A tryptophan marks one end of the binding site on this target, a DinB family protein from a Chloroflexia bacterium. From there a largely hydrophobic, helical surface runs to a cluster of phenylalanines and an arginine.

Target sequence: MATQTSTIALEDFRSGFLINWEEAFTDVTGIFLDKGTSMFETLATISAEEASRPVGGGCANIAAQVNHIWFYLDLTNRLGRGEDVGKPDWDGSWRVGKVDDDEWRRLVDQLRDAYEEVKRFASSFEGWDERFIGGAFGMLAHCAYHLGEIRACLCVIKGNRDNGA

Starting minibinder, 76 residues: SSSSGLSSLSPRARAWAMAMAQVSISMELNFNKDDPDEELERKARRLTRRRAERYGFDDDDEEELLRLVRRLVLGE

Folding the sequences together gives this model.
């Protein structure tokens, strides 16, 4: 008798990853986010000035958070394409201070490009198994975790503006 | 049709499994970026082994992953 295993259809896992990936960034369907709170919906409400606003306590501002999320995805995408990335500057991923309107737009646009590249890979990828699944969950969790930090920061920024005005 | 090793994956799938492991290890090693190179190398080996076990890398894949991680951490 061969060993018994539990299996899941590849297309079921892929679909599950993709709906969570899309919810985190673009299209909330109520899996883990409230209406209107995906990454790009959130970022669309944020001005360059708000993204630049110091948070205090040594915490990263929203622009730095966005750059850090992009850095993770871009590094993953580049390595997945077989590129030699040298020594990644993880501390540098946080070193964003004040951004003007053009810089803020570029940060958001490059994050969107990295998100779309992951989506294209996941949509066509046939090698979904436990060796890949753990990394995929980690990637999703990292993006969602930092979205939570961005939203908490934004809540403070919007509240302080109301109180300070 | 295939076994449990990374060699059973297409080259594209293998590259992405390696990429995810490399990113995770690189981020964890950065927690201690100021440690001496000898310490970083020891940690790189330990973390590579741990990830290879979790992701089902065989010995050859683990050795390749370690070489790639060392480039990320030590610059070659």
């Amino acid at each position: 008798m061969a060993t018994q295993t539990s299996t899941i259809a590849l297309e079921d896992f892929r679909s599950g990853f993709l709906i969570n990936w899309e919810e985190a960034f673009t299209d909330v369907t109520g899996i883990f986010l409230d209406k209107g709170t995906s990454m790009f919906e959130t970022l669309a409400t944020i001005s360059a000035e708000e993204a630049s606003r110091p948070v205090g306590g040594g915490c990263a501002n929203i622009a730095a958070q966005v750059n850090h999320i992009w850095f993770y995805l871009d590094l993953t995408n580049r390595l997945g394409r077989g590129e030699d990335v040298g020594k990644p500057d993880w501390d540098g991923s946080w070193r964003v201070g004040k951004v003007d309107d053009d810089e803020w737009r570029r940060l958001v646009d490059q994050l969107r490009d990295a998100y779309e590249e992951v989506k294209r890979f996941a949509s066509s990828f046939e090698g979904w198994d436990e060796r890949f699944i753990g990394g995929a969950f980690g990637m999703l969790a990292h993006c969602a975790y930092h979205l939570g930090e961005i939203r908490a920061c934004l809540c403070v920024i919007k509240g302080n503006r109301d109180n300070g005005a | 049709s295939s076994s449990s090793g990374l060699s059973s994956l297409s080259p594209r799938a293998r590259a992405w499994a390696m990429a995810m492991a490399q990113v995770s290890i690189s981020m964890e090693l950065n927690f201690n970026k100021d440690d001496p190179d000898e310490e970083l190398e020891r940690k790189a080996r330990r973390l590579t082994r741990r990830r290879a076990e979790r992701y089902g890398f065989d010995d050859d894949d683990e050795e390749e992953l370690l070489r790639l991680v060392r480039r990320l951490v030590l610059g070659e």

All structures and outcomes here are computed rather than measured, with each effect inferred by comparing predicted interfaces.

The binder's first helix lies along the site. Its Trp16 and Met20 face the phenylalanine end, while its Val23, Ser26, Met27 and Asn30 gather around the target's Trp90. Each candidate makes substitutions in the best binder so far, called the reference, and is compared with it.

W16L with V23F is predicted to bind far worse. In the reference, binder Trp16 rests against target Thr76, Asn77, Gly80 and Phe121 and hydrogen-bonds to the Gly80 backbone, while binder Val23 fits among target Tyr72, Leu75, Thr76 and Trp90. Leucine cannot make that bond, and phenylalanine may crowd the valine's space. The candidate cannot be placed reliably, however, and neither substitution can be singled out.

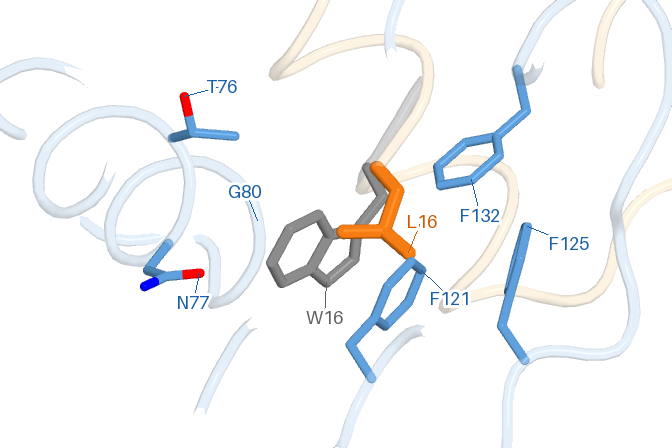
W16L overlaid on the reference pose, with the old side chain gray, the new one orange, and target residues, including Gly80 and Phe121, blue. Here and below, any dashes link polar atoms that lie close in one sampled model; the description keeps to bonds found in a majority of the models.

R71W, in the third helix, is computed to be highly unfavorable. Binder Arg71 forms a salt bridge with target Asp84, which a neutral indole cannot replace. Losing that charge pair is a plausible cause, though there is no dependable model of where the tryptophan goes.

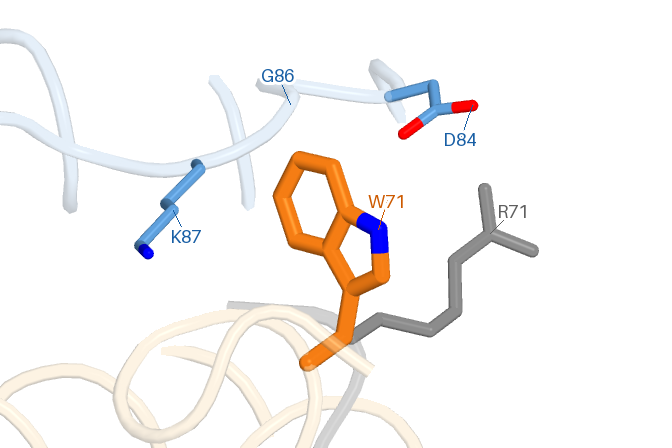
R71W near target Asp84, Gly86 and Lys87.

With Y55D, in the second helix, predicted binding is greatly improved, and this candidate becomes the reference. The tyrosine lies against target Arg131 and Gly134, whereas the aspartate touches only Arg131. A small acidic group may suit the arginine's surroundings better than a bulky ring, although no salt bridge appears. Elsewhere, binder Leu72 gains contact with target Leu79, binder Arg12 loses a hydrogen bond to target Ser124, and binder Ser26 packs less closely against target Trp90. The contacts alone do not explain so large a gain.

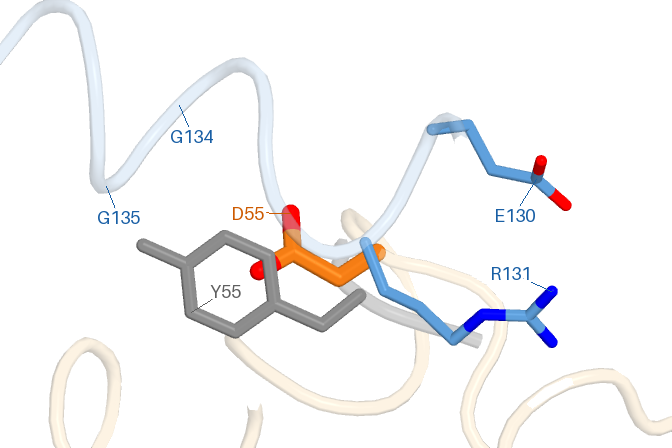
Y55D beside target Arg131 and Gly134.

The candidate combining A13Y and W16L is predicted to bind much worse. Binder Ala13 only grazes target Glu126 and Phe132, and a tyrosine may not fit there, while leucine again removes the broad ring and hydrogen bond of binder Trp16. The modelled complex is too uncertain to confirm either explanation.

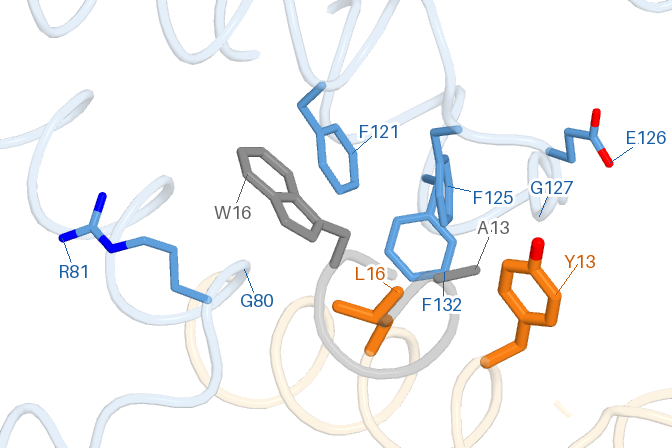
A13Y and W16L near target Gly80, Phe121, Phe125 and Phe132.

Pairing W16F with N30V sharply reduces predicted binding. Phenylalanine remains aromatic but lacks the indole NH that bonds to target Gly80. Binder Asn30 touches target Trp90 and hydrogen-bonds to target Asp91, a bond valine cannot make. Losing polar anchors at both ends of the helix may be responsible, but no trustworthy pose emerges.

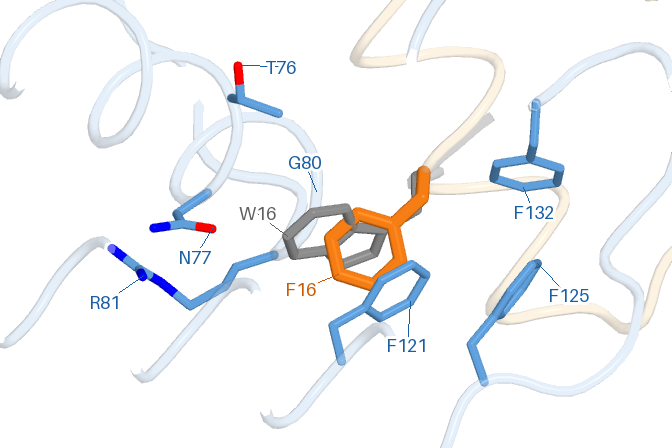
W16F overlaid on the reference pose, near target Thr76, Gly80 and Phe121.

S26M is computed to be strongly unfavorable. Binder Ser26 hydrogen-bonds to target Trp90, and methionine trades that bond for nonpolar contact with target Leu75, Pro88 and Trp90. Its neighbors suffer too: binder Val23 loses contact with Trp90, and binder Asn30 loses its bond to target Asp91. The longer side chain appears to disturb an arrangement that a small hydroxyl supports.

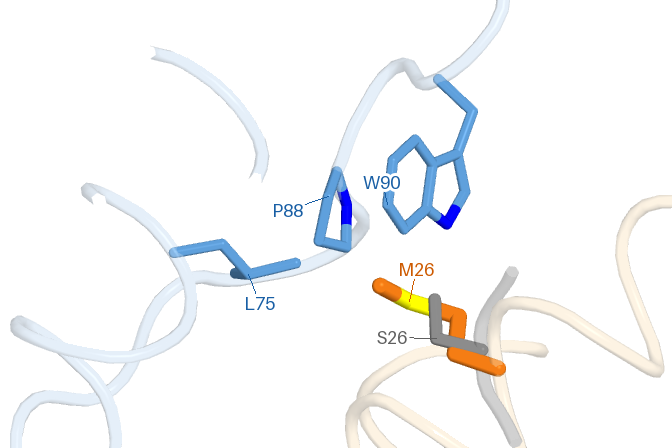
S26M among target Leu75, Pro88 and Trp90.

Together, M18L, M27K and N32Y improve predicted binding, and all three are carried forward. Binder positions 18 and 32 make no lasting target contact before or after. At position 27, methionine touches target Tyr72 and Trp90, while lysine keeps only Trp90, and binder Leu72 also parts from target Leu79. These contacts do not account for the gain, which could involve effects within the binder's own helix.

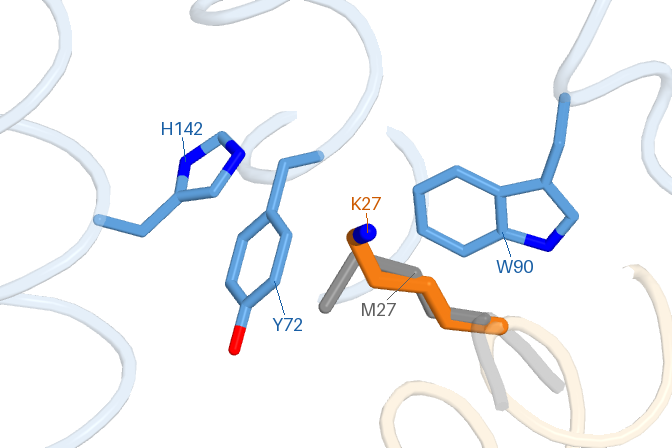
M27K near target Tyr72, Trp90 and His142.

G5S, M20F and E76R leave predicted binding essentially unchanged, so the reference stands. Binder Met20 touches target Phe132 and Gly135, and phenylalanine extends that reach to Thr76, Ala136 and Met139. In the binder's loops, Ser5 lacks the backbone hydrogen bond that glycine makes to target Arg131, and position 76 stays unengaged. The effects may cancel or may each be small.

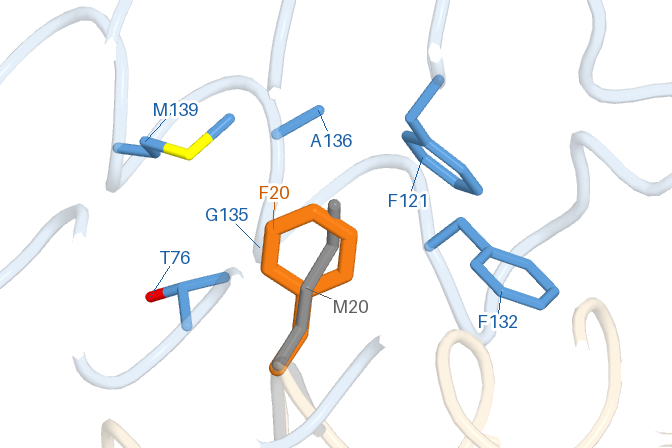
M20F among target Thr76, Phe132, Gly135, Ala136 and Met139.

A13T is computed to be neutral and is not kept. Alanine brushes target Glu126, Gly127 and Phe132, while threonine settles against target Phe125. There seems to be room for a slightly larger side chain, but little reward.

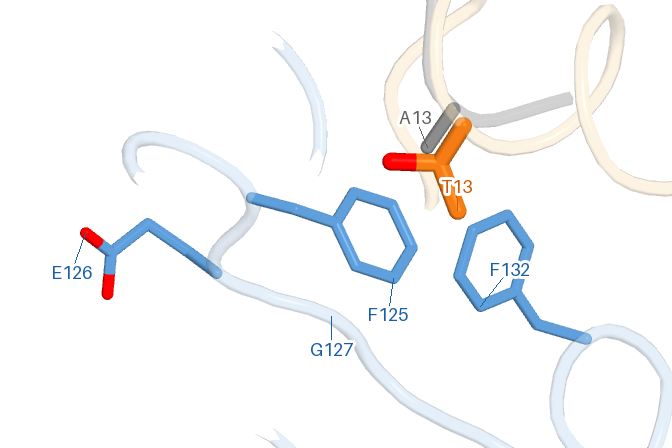
A13T beside target Phe125 and Phe132.

The candidate with G5K, R12S and D55E is predicted to bind about as well as the reference, which is retained. It gives up binder Gly5's backbone bond to target Arg131 and binder Arg12's contact with target Phe121. Binder Glu55 lies against Arg131, which the shorter aspartate now scarcely reaches, and binder Met20 adds contact with target Ala136. The lost contacts look dispensable, unless these gains offset them.

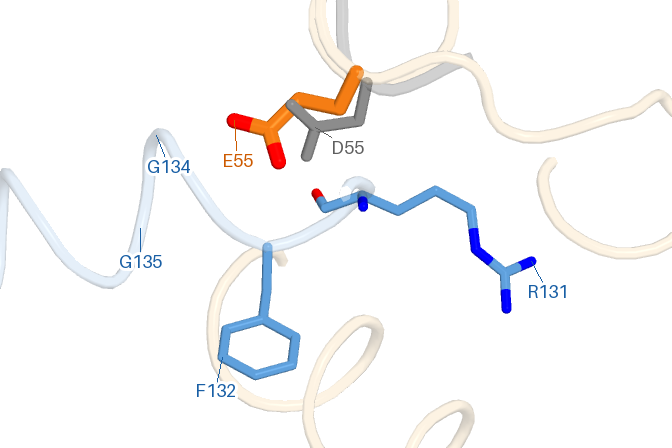
D55E near target Arg131 and Gly134.

With A13E, W16K and M20F, predicted binding is reduced. Binder Glu13 reaches target Phe125, and binder Phe20 again spreads farther than methionine. Lysine at binder position 16 keeps contact with target Gly80 and Phe121 but loses Thr76, Asn77 and the backbone hydrogen bond. A flexible, charged chain is probably a poor replacement for the indole, though a carboxylate beside an aromatic ring may also carry a cost.

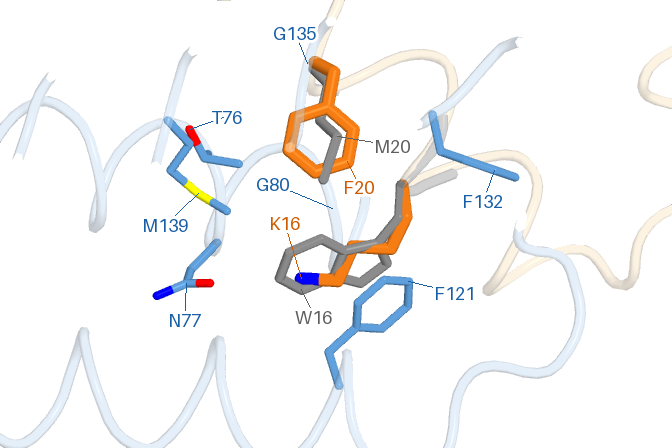
W16K and M20F near target Gly80, Phe121, Phe132 and Met139.

K27F is predicted to bind worse. Both side chains lean on target Trp90, so the contacts offer no clear cause. One possibility is that a rigid ring fits the partly polar space near target His142 less well than a flexible chain.

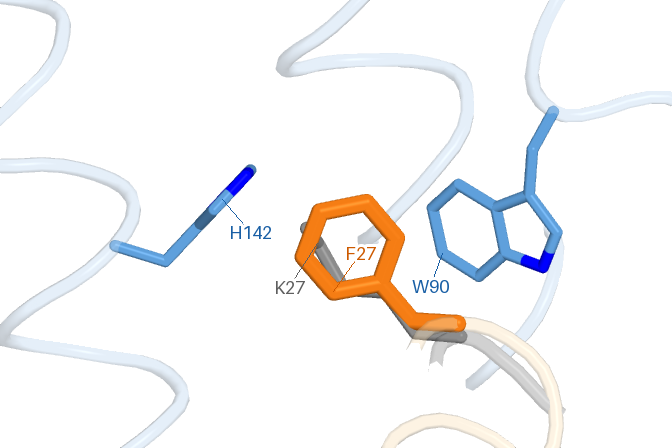
K27F beside target Trp90 and His142.

M20F alone leaves predicted binding about the same and is not adopted. The ring keeps methionine's contacts with target Phe132 and Gly135 and adds Thr76, Ala136 and Met139, so touching more residues brings no evident benefit. This suggests that the loss with A13E, W16K and M20F comes from one or both of the other substitutions.

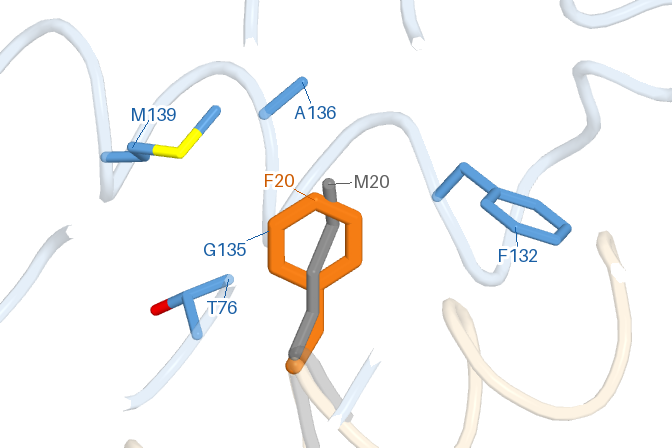
M20F against target Thr76, Phe132, Ala136 and Met139.

Q22A with K27E is computed to be favorable, and the pair enters the reference. Binder Ala22 gives up glutamine's contact with target Leu79. Binder Glu27 still lies against target Trp90 and, unlike lysine, hydrogen-bonds to target His68 and His142. Binder Trp16, Ser26 and Leu72 also gain packing against target Phe132, Trp90 and Leu79, respectively. A carboxylate accepting bonds from two histidines is an attractive explanation, although the helix-favoring alanine may contribute.

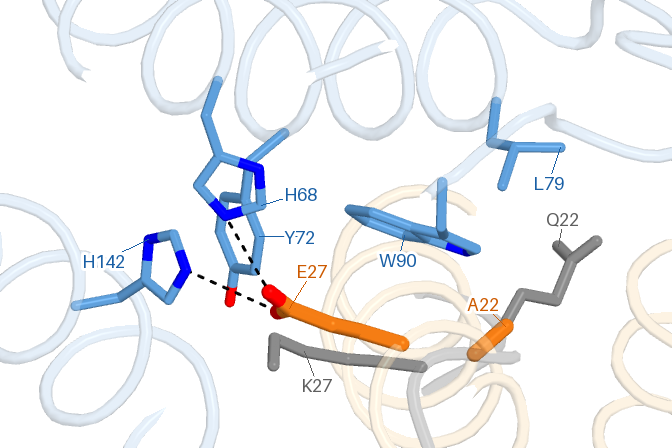
Q22A and K27E with target His68, Leu79, Trp90 and His142.

Combining L9W, S24Y and S26M reduces predicted binding. Binder Leu9, in a loop, touches target Gly127, Arg131 and Phe132, and tryptophan keeps only the latter two. Either residue at binder position 24 merely skims target Tyr72. Binder Met26 again forfeits the hydrogen bond to target Trp90, and binder Trp16 loses contact with target Val118 and Phe132. S26M is a reasonable suspect given its result alone, but its share here is unknown.

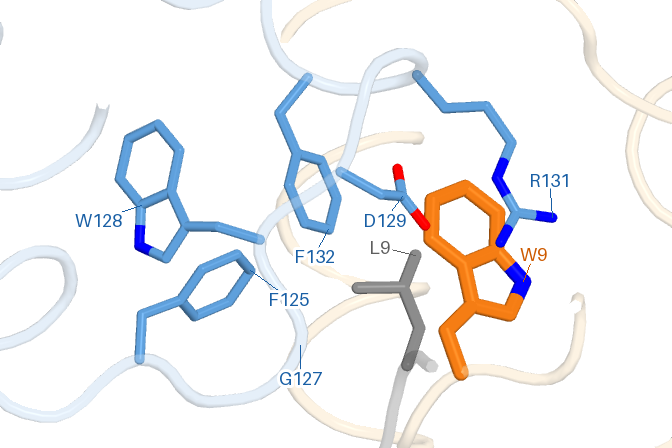
L9W near target Gly127, Arg131 and Phe132.

The candidate carrying R12S, M20F and E27K is predicted to bind far worse. Binder Lys27 stays against target Trp90 but loses both histidine bonds. Binder Ser12 gives up target Phe121, binder Phe20 adds target Thr76 and Phe121, and binder Trp16 parts from target Val118 and Phe132. Since R12S and M20F each appear in neutral candidates, the charge reversal is the likeliest cause, though the three may act together.

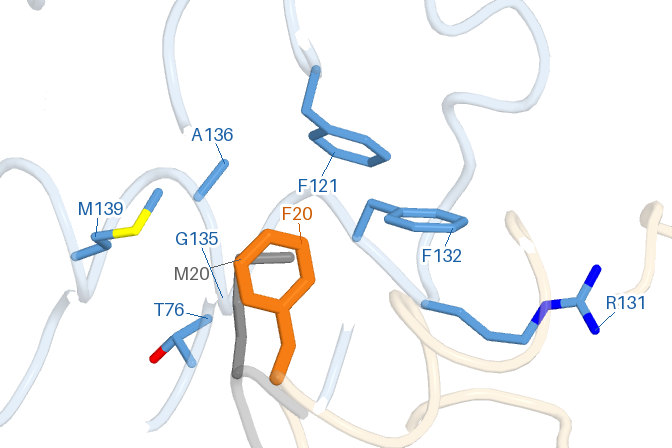
M20F among target Thr76, Phe121, Phe132 and Met139.

The best design overall is the Q22A and K27E candidate. It differs from the start by M18L, Q22A, M27E, N32Y and Y55D, has a confidently modelled interface, and is predicted to bind far better.

Final sequence: SSSSGLSSLSPRARAWALAMAAVSISEELNFYKDDPDEELERKARRLTRRRAERDGFDDDDEEELLRLVRRLVLGE

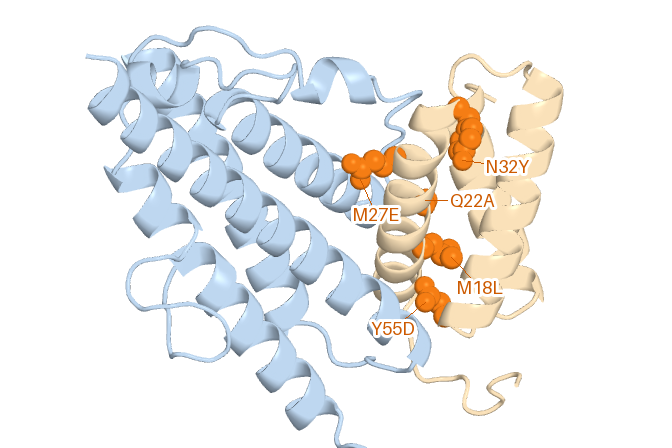
The whole final complex, with the target pale blue, the binder pale orange, and side chains that differ from the start as orange spheres.

The predictions favor a binder helix with a hydrophobic face and well-placed polar groups. On that face they favor tryptophan at position 16 against target Gly80, Phe121 and Phe132, supported by valine at 23 and either methionine or phenylalanine at 20. Around target Trp90, they favor a small hydrogen-bonding serine at binder position 26 and a glutamate at 27 that reaches target His68 and His142, with binder Asn30 and Lys33 meeting target Asp91. On the other helices, they favor an acidic residue over tyrosine at binder position 55, near target Arg131, and arginine at 71, opposite target Asp84.

They argue against methionine at binder position 26, phenylalanine at 27 and tryptophan at 71. Every candidate that replaces binder Trp16 is also predicted to bind worse, although each carries other substitutions. Added bulk does little for predicted binding on this surface, and it is best avoided where it displaces a side-chain hydrogen bond or salt bridge.